Tuning an antibody against a glutaredoxin domain-containing protein

Our target was a glutaredoxin domain-containing protein from Bacillaceae, with this sequence: MENQVVVYISDACEECERMVALLDKEDVEYKLKNISENKQHLHDLQKEHIYATPALLIKGKKVLGYQEQRIKQLLMRL

The starting antibody Fv, numbered sequentially along each chain, was: VH: EVQLVESGGGLVKPGGSLKLSCAASGFTFSTFDMSWVRQTPEKRLELVAHIKRSGGKTYYPDTVKGRFTISRDNAKNTLYLQMSSLKSEDTAMYYCTRPLFFSNALGYWGQGTTLTVSS VL: DIVMTQSHKFMSTSVGDRVSITCKASQDVDINLAWYQQRPGQSPKLLIYSASRRHTGVPDRFTGSGSGTDFTFTISSVQAEDLAVYYCQQYDNPPYTFGGGTKLEIK

Co-folded model of the target and the binder:
């Protein structure tokens, strides 16, 4: 329904900080979901077969970990 | 220690303009979003401007959109609020605030500077 | 806009009492809820974020709970310095709105 960029993060996660900083630099609107704060977010992430943070979800695409070049390429399609 | 020090408040007539400044220290300014929050004489709180750490994206509620401009100078560790077309309802204490890194909860607040808009 | 309602504008208590302050959101804000304390003559100070997480340096007598639309802030044993106005704020969807505040008076 709504196109939304979602970033799954956890506490004490340096790659999560880098991913958020990149999205901010690219002026992307996103929603953060912290799996350390809410177990439902962990369950939702596992339903996508993702078991690590950070994880970026864009329009059915998934990016695991901080992959700067791939993230930038996906953002160019928005 | 995080410090946020506002300045530039004062008395302005309706229709006037004023620019607020916030000097930031004790943290890496360029890595945090920043906001301005005002508190009216009735003690109501309203976030009136937000700027992303990159400086490229800003947000304003409809009450001030088109009249207020938030900006930042990361080299000078300074946040600004340019206010124009001021109205009596803009009378408030204006706080410089810093959100948490991963949350828009407002982790740090300055002492505030007062704007009075009166004939 | 999401309206944040604190049903009690004033509450009166005594040192050592347990007191709870409520906040209701007009729509689901998940756990994106903060509580602020403003003592007389001071700036607001963040106490609780993510509904239940204490900010750095906040004493454990301050707790928060809830999710969705109904939130509670509790002081387990009130101290004299807890005389303040307490505000909730949602930060789920812009504009990030505040409740009207609850003034805690201490006898």
């Amino acid at each position: 329904m709504e196109n939304q960029v979602v970033v799954y993060i956890s506490d004490a996660c340096e790659e999560c900080e880098r991913m958020v900083a990149l999205l901010d630099k690219e002026d992307v609107e996103y929603k953060l979901k912290n799996i350390s704060e809410n177990k439902q977010h962990l369950h939702d992430l596992q339903k996508e077969h993702i078991y690590a943070t950070p994880a970026l979800l864009i329009k059915g695409k998934k990016v695991l970990g901080y992959q700067e070049q791939r993230i930038k390429q996906l953002l160019m399609r928005l | 220690e995080v410090q946020l020090v506002e300045s530039g408040g004062g008395l302005v007539k309706p229709g006037g303009s004023l620019k607020l400044s916030c000097a930031a220290s004790g943290f890496t300014f360029s890595t945090f979003d920043m906001s301005w929050v005002r508190q009216t004489p009735e003690k109501r709180l309203e976030l009136v401007a937000h700027i992303k750490r990159s400086g490229g994206k800003t947000y304003y509620p409809d009450t001030v959109k088109g009249r207020f401009t938030i900006s930042r100078d990361n080299a000078k560790n300074t946040l600004y609020l340019q206010m124009s077309s001021l109205k009596s309802e803009d009378t408030a204490m204006y706080y410089c605030t810093r959100p948490l890194f991963f949350s828009n909860a407002l982790g740090y607040w300055g002492q505030g500077t007062t704007l009075t808009v009166s004939s | 806009d999401i309206v944040m309602t604190q049903s009690h504008k004033f509450m009166s208590t005594s040192v050592g009492d347990r007191v709870s302050i409520t906040c209701k959101a007009s729509q689901d804000v998940d756990i994106n809820l903060a509580w602020y304390q403003q003592r007389p003559g001071q700036s607001p100070k963040l106490l609780i974020y993510s509904a239940s997480r204490r900010h750095t340096g906040v004493p454990d007598r301050f707790t928060g709970s809830g999710s969705g639309t109904d939130f509670t802030f509790t002081i387990s044993s009130v101290q004299a310095e807890d005389l303040a106005v307490y505000y909730c704020q949602q930060y789920d969807n812009p504009p990030y709105t505040f409740g009207g505040g609850t003034k805690l008076e201490i006898k």

All the structures and effects I describe came from computation, not from experiment.

We began with heavy-chain p.Phe101Leu + light-chain p.Asp30Lys, and the binder was predicted to bind far less avidly. Phe101, in CDR-H3, had rested against target Glu17, and Asp30, in CDR-L1, had hydrogen-bonded to target Asn38. The variant could not be placed reliably, and we could not separate the two effects. The starting design remained the parent sequence.

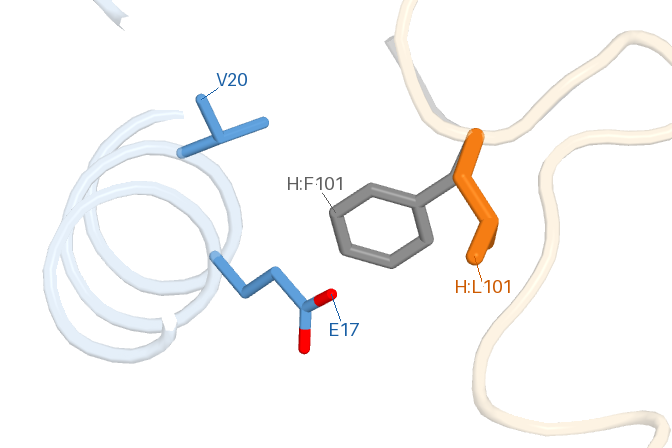
Heavy-chain p.Phe101Leu, laid onto the parent's pose near target Glu17 and Val20, with the old side chain gray, the new one orange and target residues blue. Dashes in these pictures mark polar contacts in a single prediction; the text counts only contacts that most of the models share.

In round two, heavy-chain p.Phe102Leu boosted predicted affinity. This CDR-H3 phenylalanine had touched target Ile9, Cys16, Glu17, Val20 and Leu32, whereas leucine kept only Ile9 and Val20. Meanwhile, heavy-chain Arg53 reached target Ala21 and heavy-chain Lys57 engaged target Asp27, although heavy-chain Ser54 lost a hydrogen bond. Perhaps the smaller hydrophobic side chain let the neighboring loop settle better. This became the parent sequence.

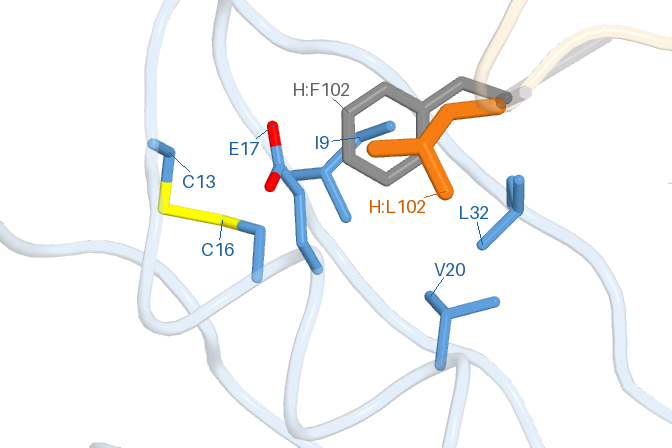
Heavy-chain p.Phe102Leu among target Ile9, Cys13, Cys16, Glu17, Val20 and Leu32.

Next came heavy-chain p.Phe101Leu alone, and this variant was modelled to bind about as well as the parent sequence. Leucine only grazed target Glu17, and heavy-chain Lys57 lost its hydrogen bond to the backbone of target Asp27. So the ring seemed dispensable. That cast suspicion on light-chain Lys30 in round one, though the background had since changed. We kept Phe101.

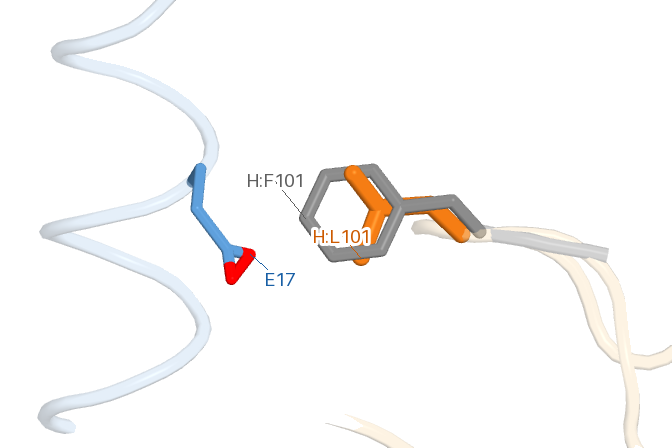
Heavy-chain p.Phe101Leu beside target Glu17.

With heavy-chain p.Arg53Tyr + p.Leu102Tyr, predicted binding was far less avid. Arg53, in CDR-H2, had lain against Ala21 and Asp24 on a target helix, forming a salt bridge with the aspartate. Tyrosine could not supply that charge, and the second tyrosine put a ring back at 102. Either might have hurt, but no dependable structure emerged. The parent sequence stood.

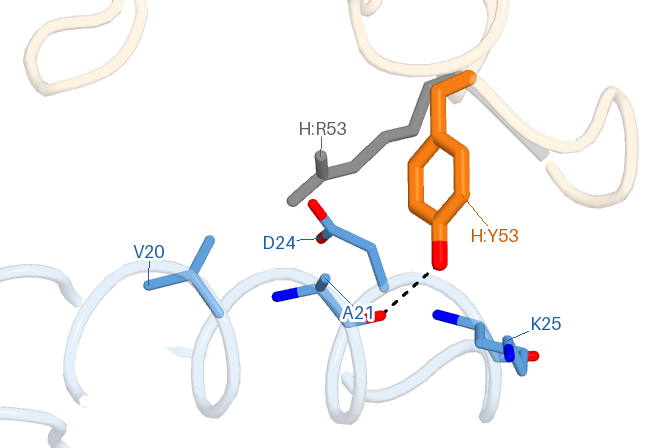
Heavy-chain p.Arg53Tyr near target Val20, Ala21, Asp24 and Lys25.

In round five, heavy-chain p.Lys57Arg left computed affinity essentially intact. Arginine still leaned on target Asp27, but gave up lysine's hydrogen bond to that residue's backbone and its salt bridge to target Glu29. Those polar contacts in CDR-H2 apparently contributed little, and the substitution was not carried forward.

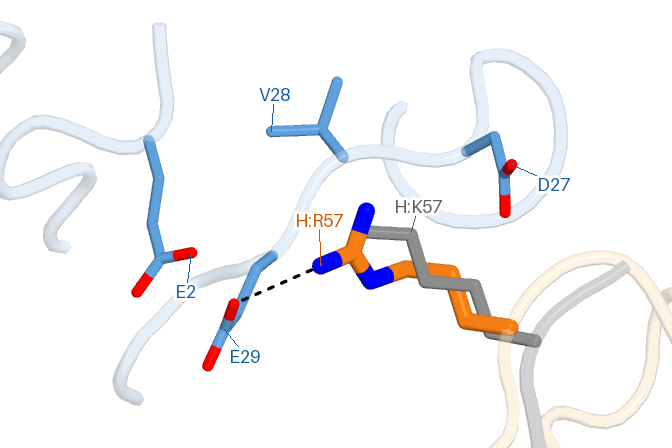
Heavy-chain p.Lys57Arg with target Glu2, Asp27, Val28 and Glu29.

Compared with the parent sequence, heavy-chain p.Phe101Asn + light-chain p.Ile31Val was predicted to bind better. Asparagine hydrogen-bonded to target Glu17, where phenylalanine had merely rested, and an amide is a natural partner for a carboxylate. In CDR-L1, the shorter valine kept contact with target Asn38 but let go of Glu37. The new hydrogen bond was a tempting explanation, but neither substitution was tested alone. Both entered the parent sequence.

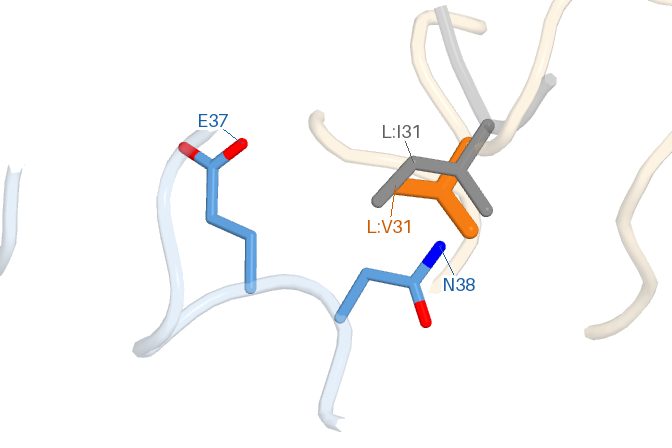
Light-chain p.Ile31Val beside target Glu37 and Asn38.

With heavy-chain p.Leu102Trp + light-chain p.Arg53Lys, the binder was expected to bind much less avidly. Leu102 had been nestled against target Ile9, Glu17 and Val20. The light-chain arginine, in CDR-L2, had bridged to target Asp11, hydrogen-bonded to the backbone of Ser36 and lain against Glu37. Tryptophan may have been too bulky, or lysine unable to replace arginine's broad guanidinium group. The variant's placement was too uncertain to say, and we dropped it.

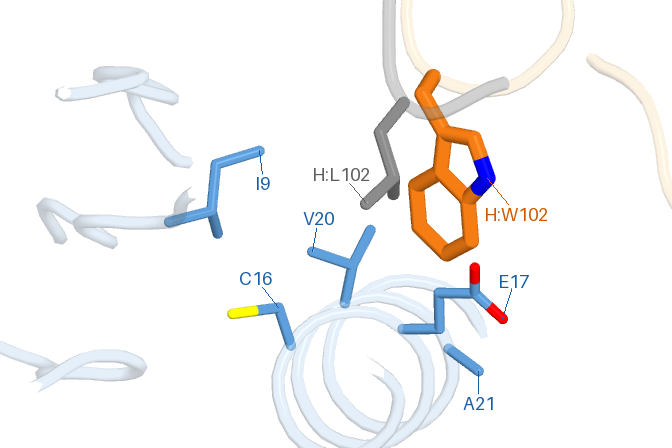
Heavy-chain p.Leu102Trp near target Ile9, Cys16, Glu17, Val20 and Ala21.

In round eight, heavy-chain p.Arg53Glu severely compromised predicted affinity. Glutamate still touched target Asp24, but the salt bridge had become a meeting of two negative charges. Heavy-chain Asn101 also lost its hydrogen bond to target Glu17. Repulsion was the likely cause, especially as heavy-chain Asp33 already sat near that same aspartate. Arginine stayed.

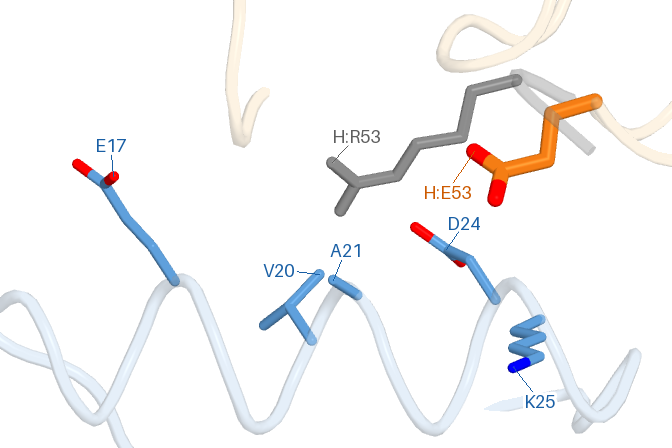
Heavy-chain p.Arg53Glu with target Glu17, Val20, Ala21, Asp24 and Lys25.

Against the parent sequence, heavy-chain p.Lys52Trp + p.Gly56Arg was modelled to bind far worse. Lys52 had provided another salt bridge to target Asp24 and a hydrogen bond to Tyr30, while tryptophan merely brushed Asp24. Arg56 gained a salt bridge with target Asp27, which glycine had scarcely reached, but heavy-chain Arg53 and Lys57 each lost a contact. The new charge pair apparently could not offset this disturbance of CDR-H2, and neither substitution was kept.

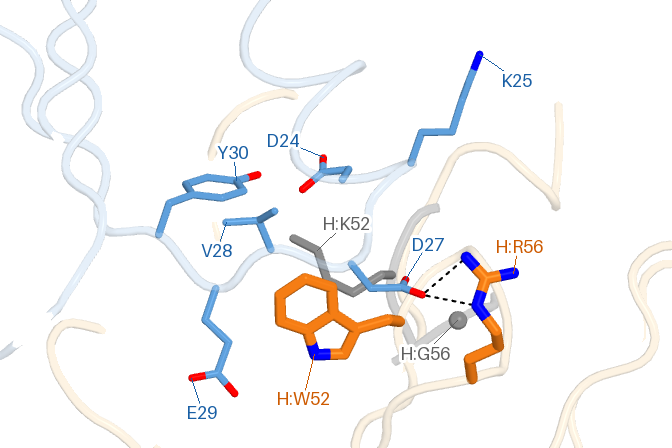
Heavy-chain p.Lys52Trp + p.Gly56Arg with target Asp24, Lys25, Asp27, Val28, Glu29 and Tyr30.

With heavy-chain p.Arg53Ile + light-chain p.Ser50Arg, predicted avidity of binding fell steeply. Isoleucine removed a positive partner of target Asp24. In CDR-L2, a long arginine replaced the small serine that had hydrogen-bonded to target Glu37, and it may have lacked room despite its complementary charge. With no trustworthy model of the complex, that remained a guess. The parent sequence was unchanged.

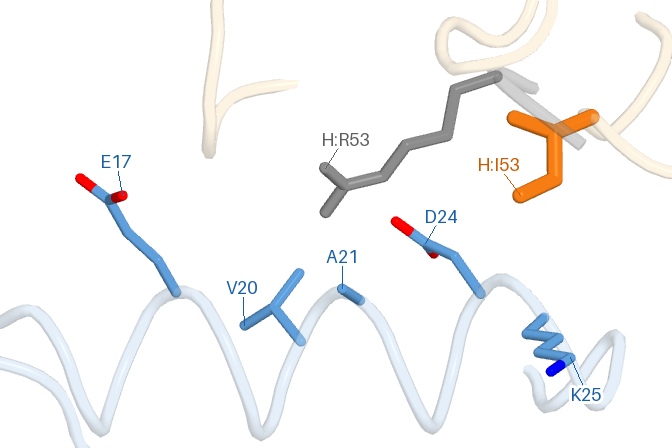
Heavy-chain p.Arg53Ile near target Glu17, Val20, Ala21, Asp24 and Lys25.

In round eleven, heavy-chain p.Lys52Arg + p.Lys57Leu reduced computed affinity. Arg52 preserved the salt bridge to target Asp24 and hydrogen-bonded to the backbone of Val28, but only leaned on Tyr30, where lysine had made a hydrogen bond. Leu57 stayed against target Asp27 while losing the backbone hydrogen bond there and the bridge to Glu29. We set the pair aside.

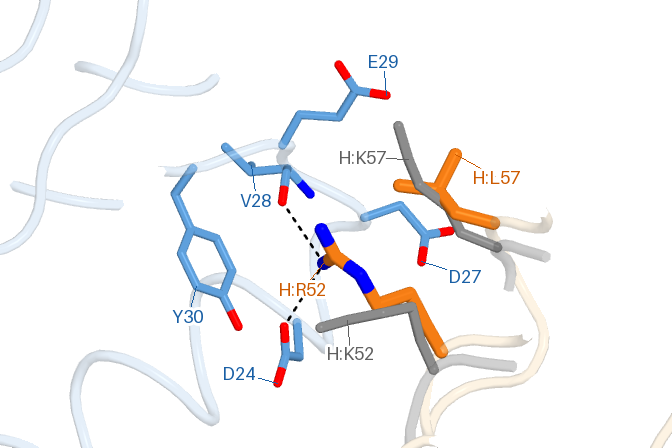
Heavy-chain p.Lys52Arg + p.Lys57Leu with target Asp24, Asp27, Val28, Glu29 and Tyr30.

Next to the parent sequence, heavy-chain p.Lys57Leu + p.Ser103Thr was predicted to bind better. Leu57 again simply rested on target Asp27. In CDR-H3, Ser103 had made no lasting contact, and threonine just skimmed target Glu37. These contacts did not explain the gain. Still, Leu57 was evidently tolerable, which pointed toward Arg52 as the previous round's problem. Both substitutions joined the parent sequence.

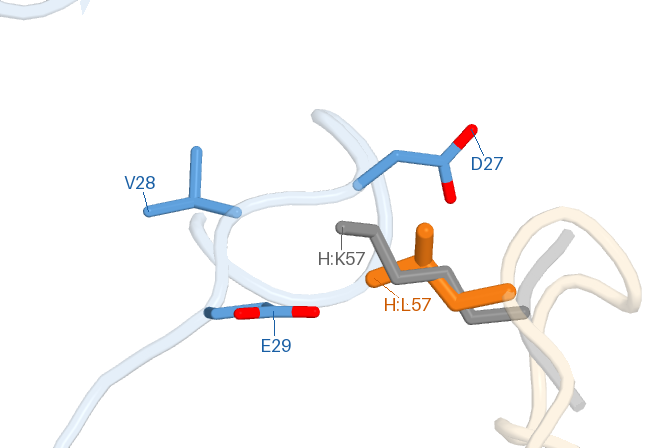
Heavy-chain p.Lys57Leu beside target Asp27, Val28 and Glu29.

With heavy-chain p.Ser54Arg + p.Asn101Lys, the binder was expected to hold the target far less avidly. Ser54, in CDR-H2, had hydrogen-bonded to target Asp27 and the backbone of Asp24, whereas arginine went to target Lys25 and its backbone. Lys101 hardly reached target Glu17, so asparagine's hydrogen bond was lost with no salt bridge in return. Short polar side chains seemed to fit better than long positive ones, though we could not divide the blame. We kept neither substitution.

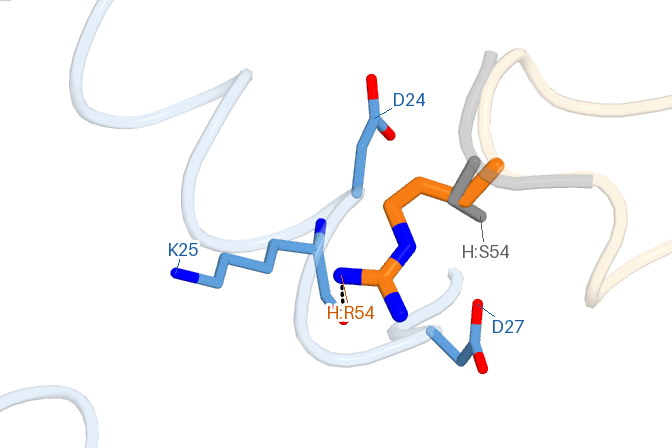
Heavy-chain p.Ser54Arg with target Asp24, Lys25 and Asp27.

In round fourteen, light-chain p.Asp30Leu weakened predicted affinity. Aspartate had hydrogen-bonded to target Asn38 and His41, which leucine only brushed. Light-chain Asn93 also lost its hydrogen bond to target Lys31. This position appeared to need a hydrogen-bond acceptor, which would fit round one as well. Aspartate stayed.

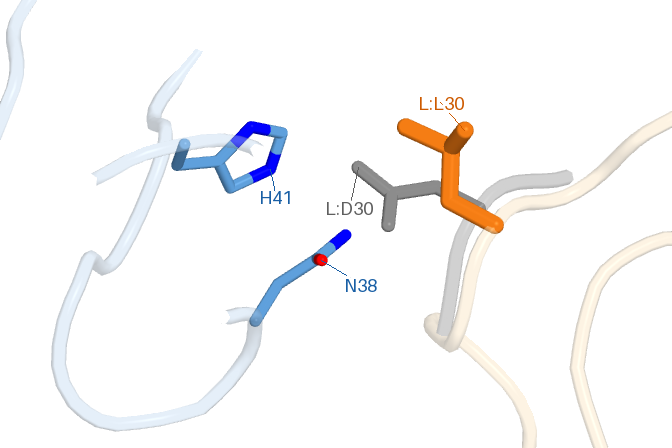
Light-chain p.Asp30Leu beside target Asn38 and His41.

Relative to the parent sequence, heavy-chain p.Arg53Thr was computed to bind worse. Short, neutral threonine made only glancing contact with target Asp24 and none with Ala21. Heavy-chain Leu102 and light-chain Arg53 and Asn93 lost contacts too. The penalty was milder than with glutamate, suggesting that removing the positive charge cost less than reversing it. We retained arginine.

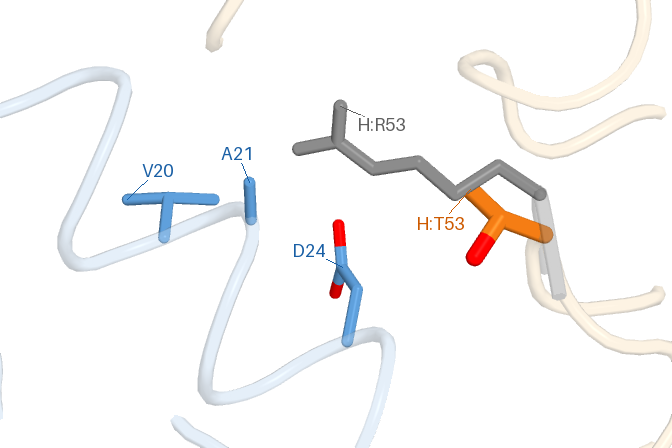
Heavy-chain p.Arg53Thr with target Val20, Ala21 and Asp24.

With heavy-chain p.Leu102Pro + light-chain p.Arg53Asn, predicted binding was far less avid. Proline could have distorted CDR-H3 at the hydrophobic patch, and asparagine lacked the charge for arginine's salt bridges to target Asp11 and Glu37. No credible arrangement of the complex was found to distinguish these possibilities, and the pair was discarded.

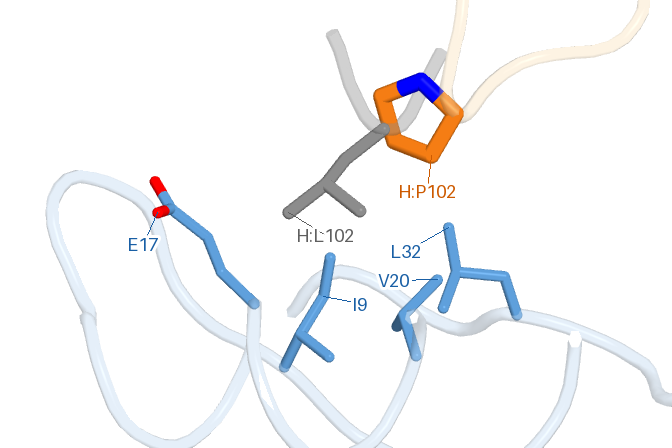
Heavy-chain p.Leu102Pro near target Ile9, Glu17, Val20 and Leu32.

The best design was therefore the one from round twelve, carrying heavy-chain p.Lys57Leu + p.Phe101Asn + p.Phe102Leu + p.Ser103Thr and light-chain p.Ile31Val. It was predicted to bind far better than the starting antibody, with moderate confidence in the modelled interface.

Its sequence was: VH: EVQLVESGGGLVKPGGSLKLSCAASGFTFSTFDMSWVRQTPEKRLELVAHIKRSGGLTYYPDTVKGRFTISRDNAKNTLYLQMSSLKSEDTAMYYCTRPLNLTNALGYWGQGTTLTVSS VL: DIVMTQSHKFMSTSVGDRVSITCKASQDVDVNLAWYQQRPGQSPKLLIYSASRRHTGVPDRFTGSGSGTDFTFTISSVQAEDLAVYYCQQYDNPPYTFGGGTKLEIK

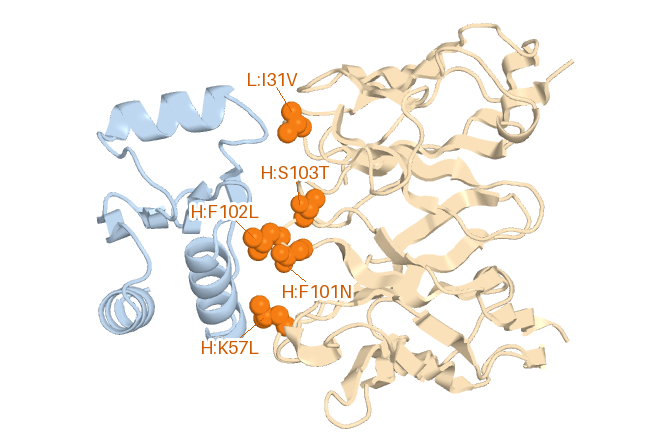
The final complex, with the target pale blue, the binder pale orange and side chains that differ from the start as orange spheres.

So what did this target want? The predictions favored positive charge facing target Asp24, from heavy-chain Arg53 and probably Lys52. They favored leucine at heavy-chain 102, against target Ile9 and Val20, and aspartate at light-chain 30, hydrogen-bonding to target Asn38 and His41. Heavy-chain 57 needed no charge.

With less certainty, since these positions were probed for gain or loss only in pairs, they favored short polar side chains at heavy-chain 54 and 101 and light-chain 50, and arginine at light-chain 53, facing target Asp11 and Glu37. They argued against another negative charge near target Asp24, against aromatic rings or possibly proline at heavy-chain 102, and against adding long positive side chains simply because the target surface was acidic.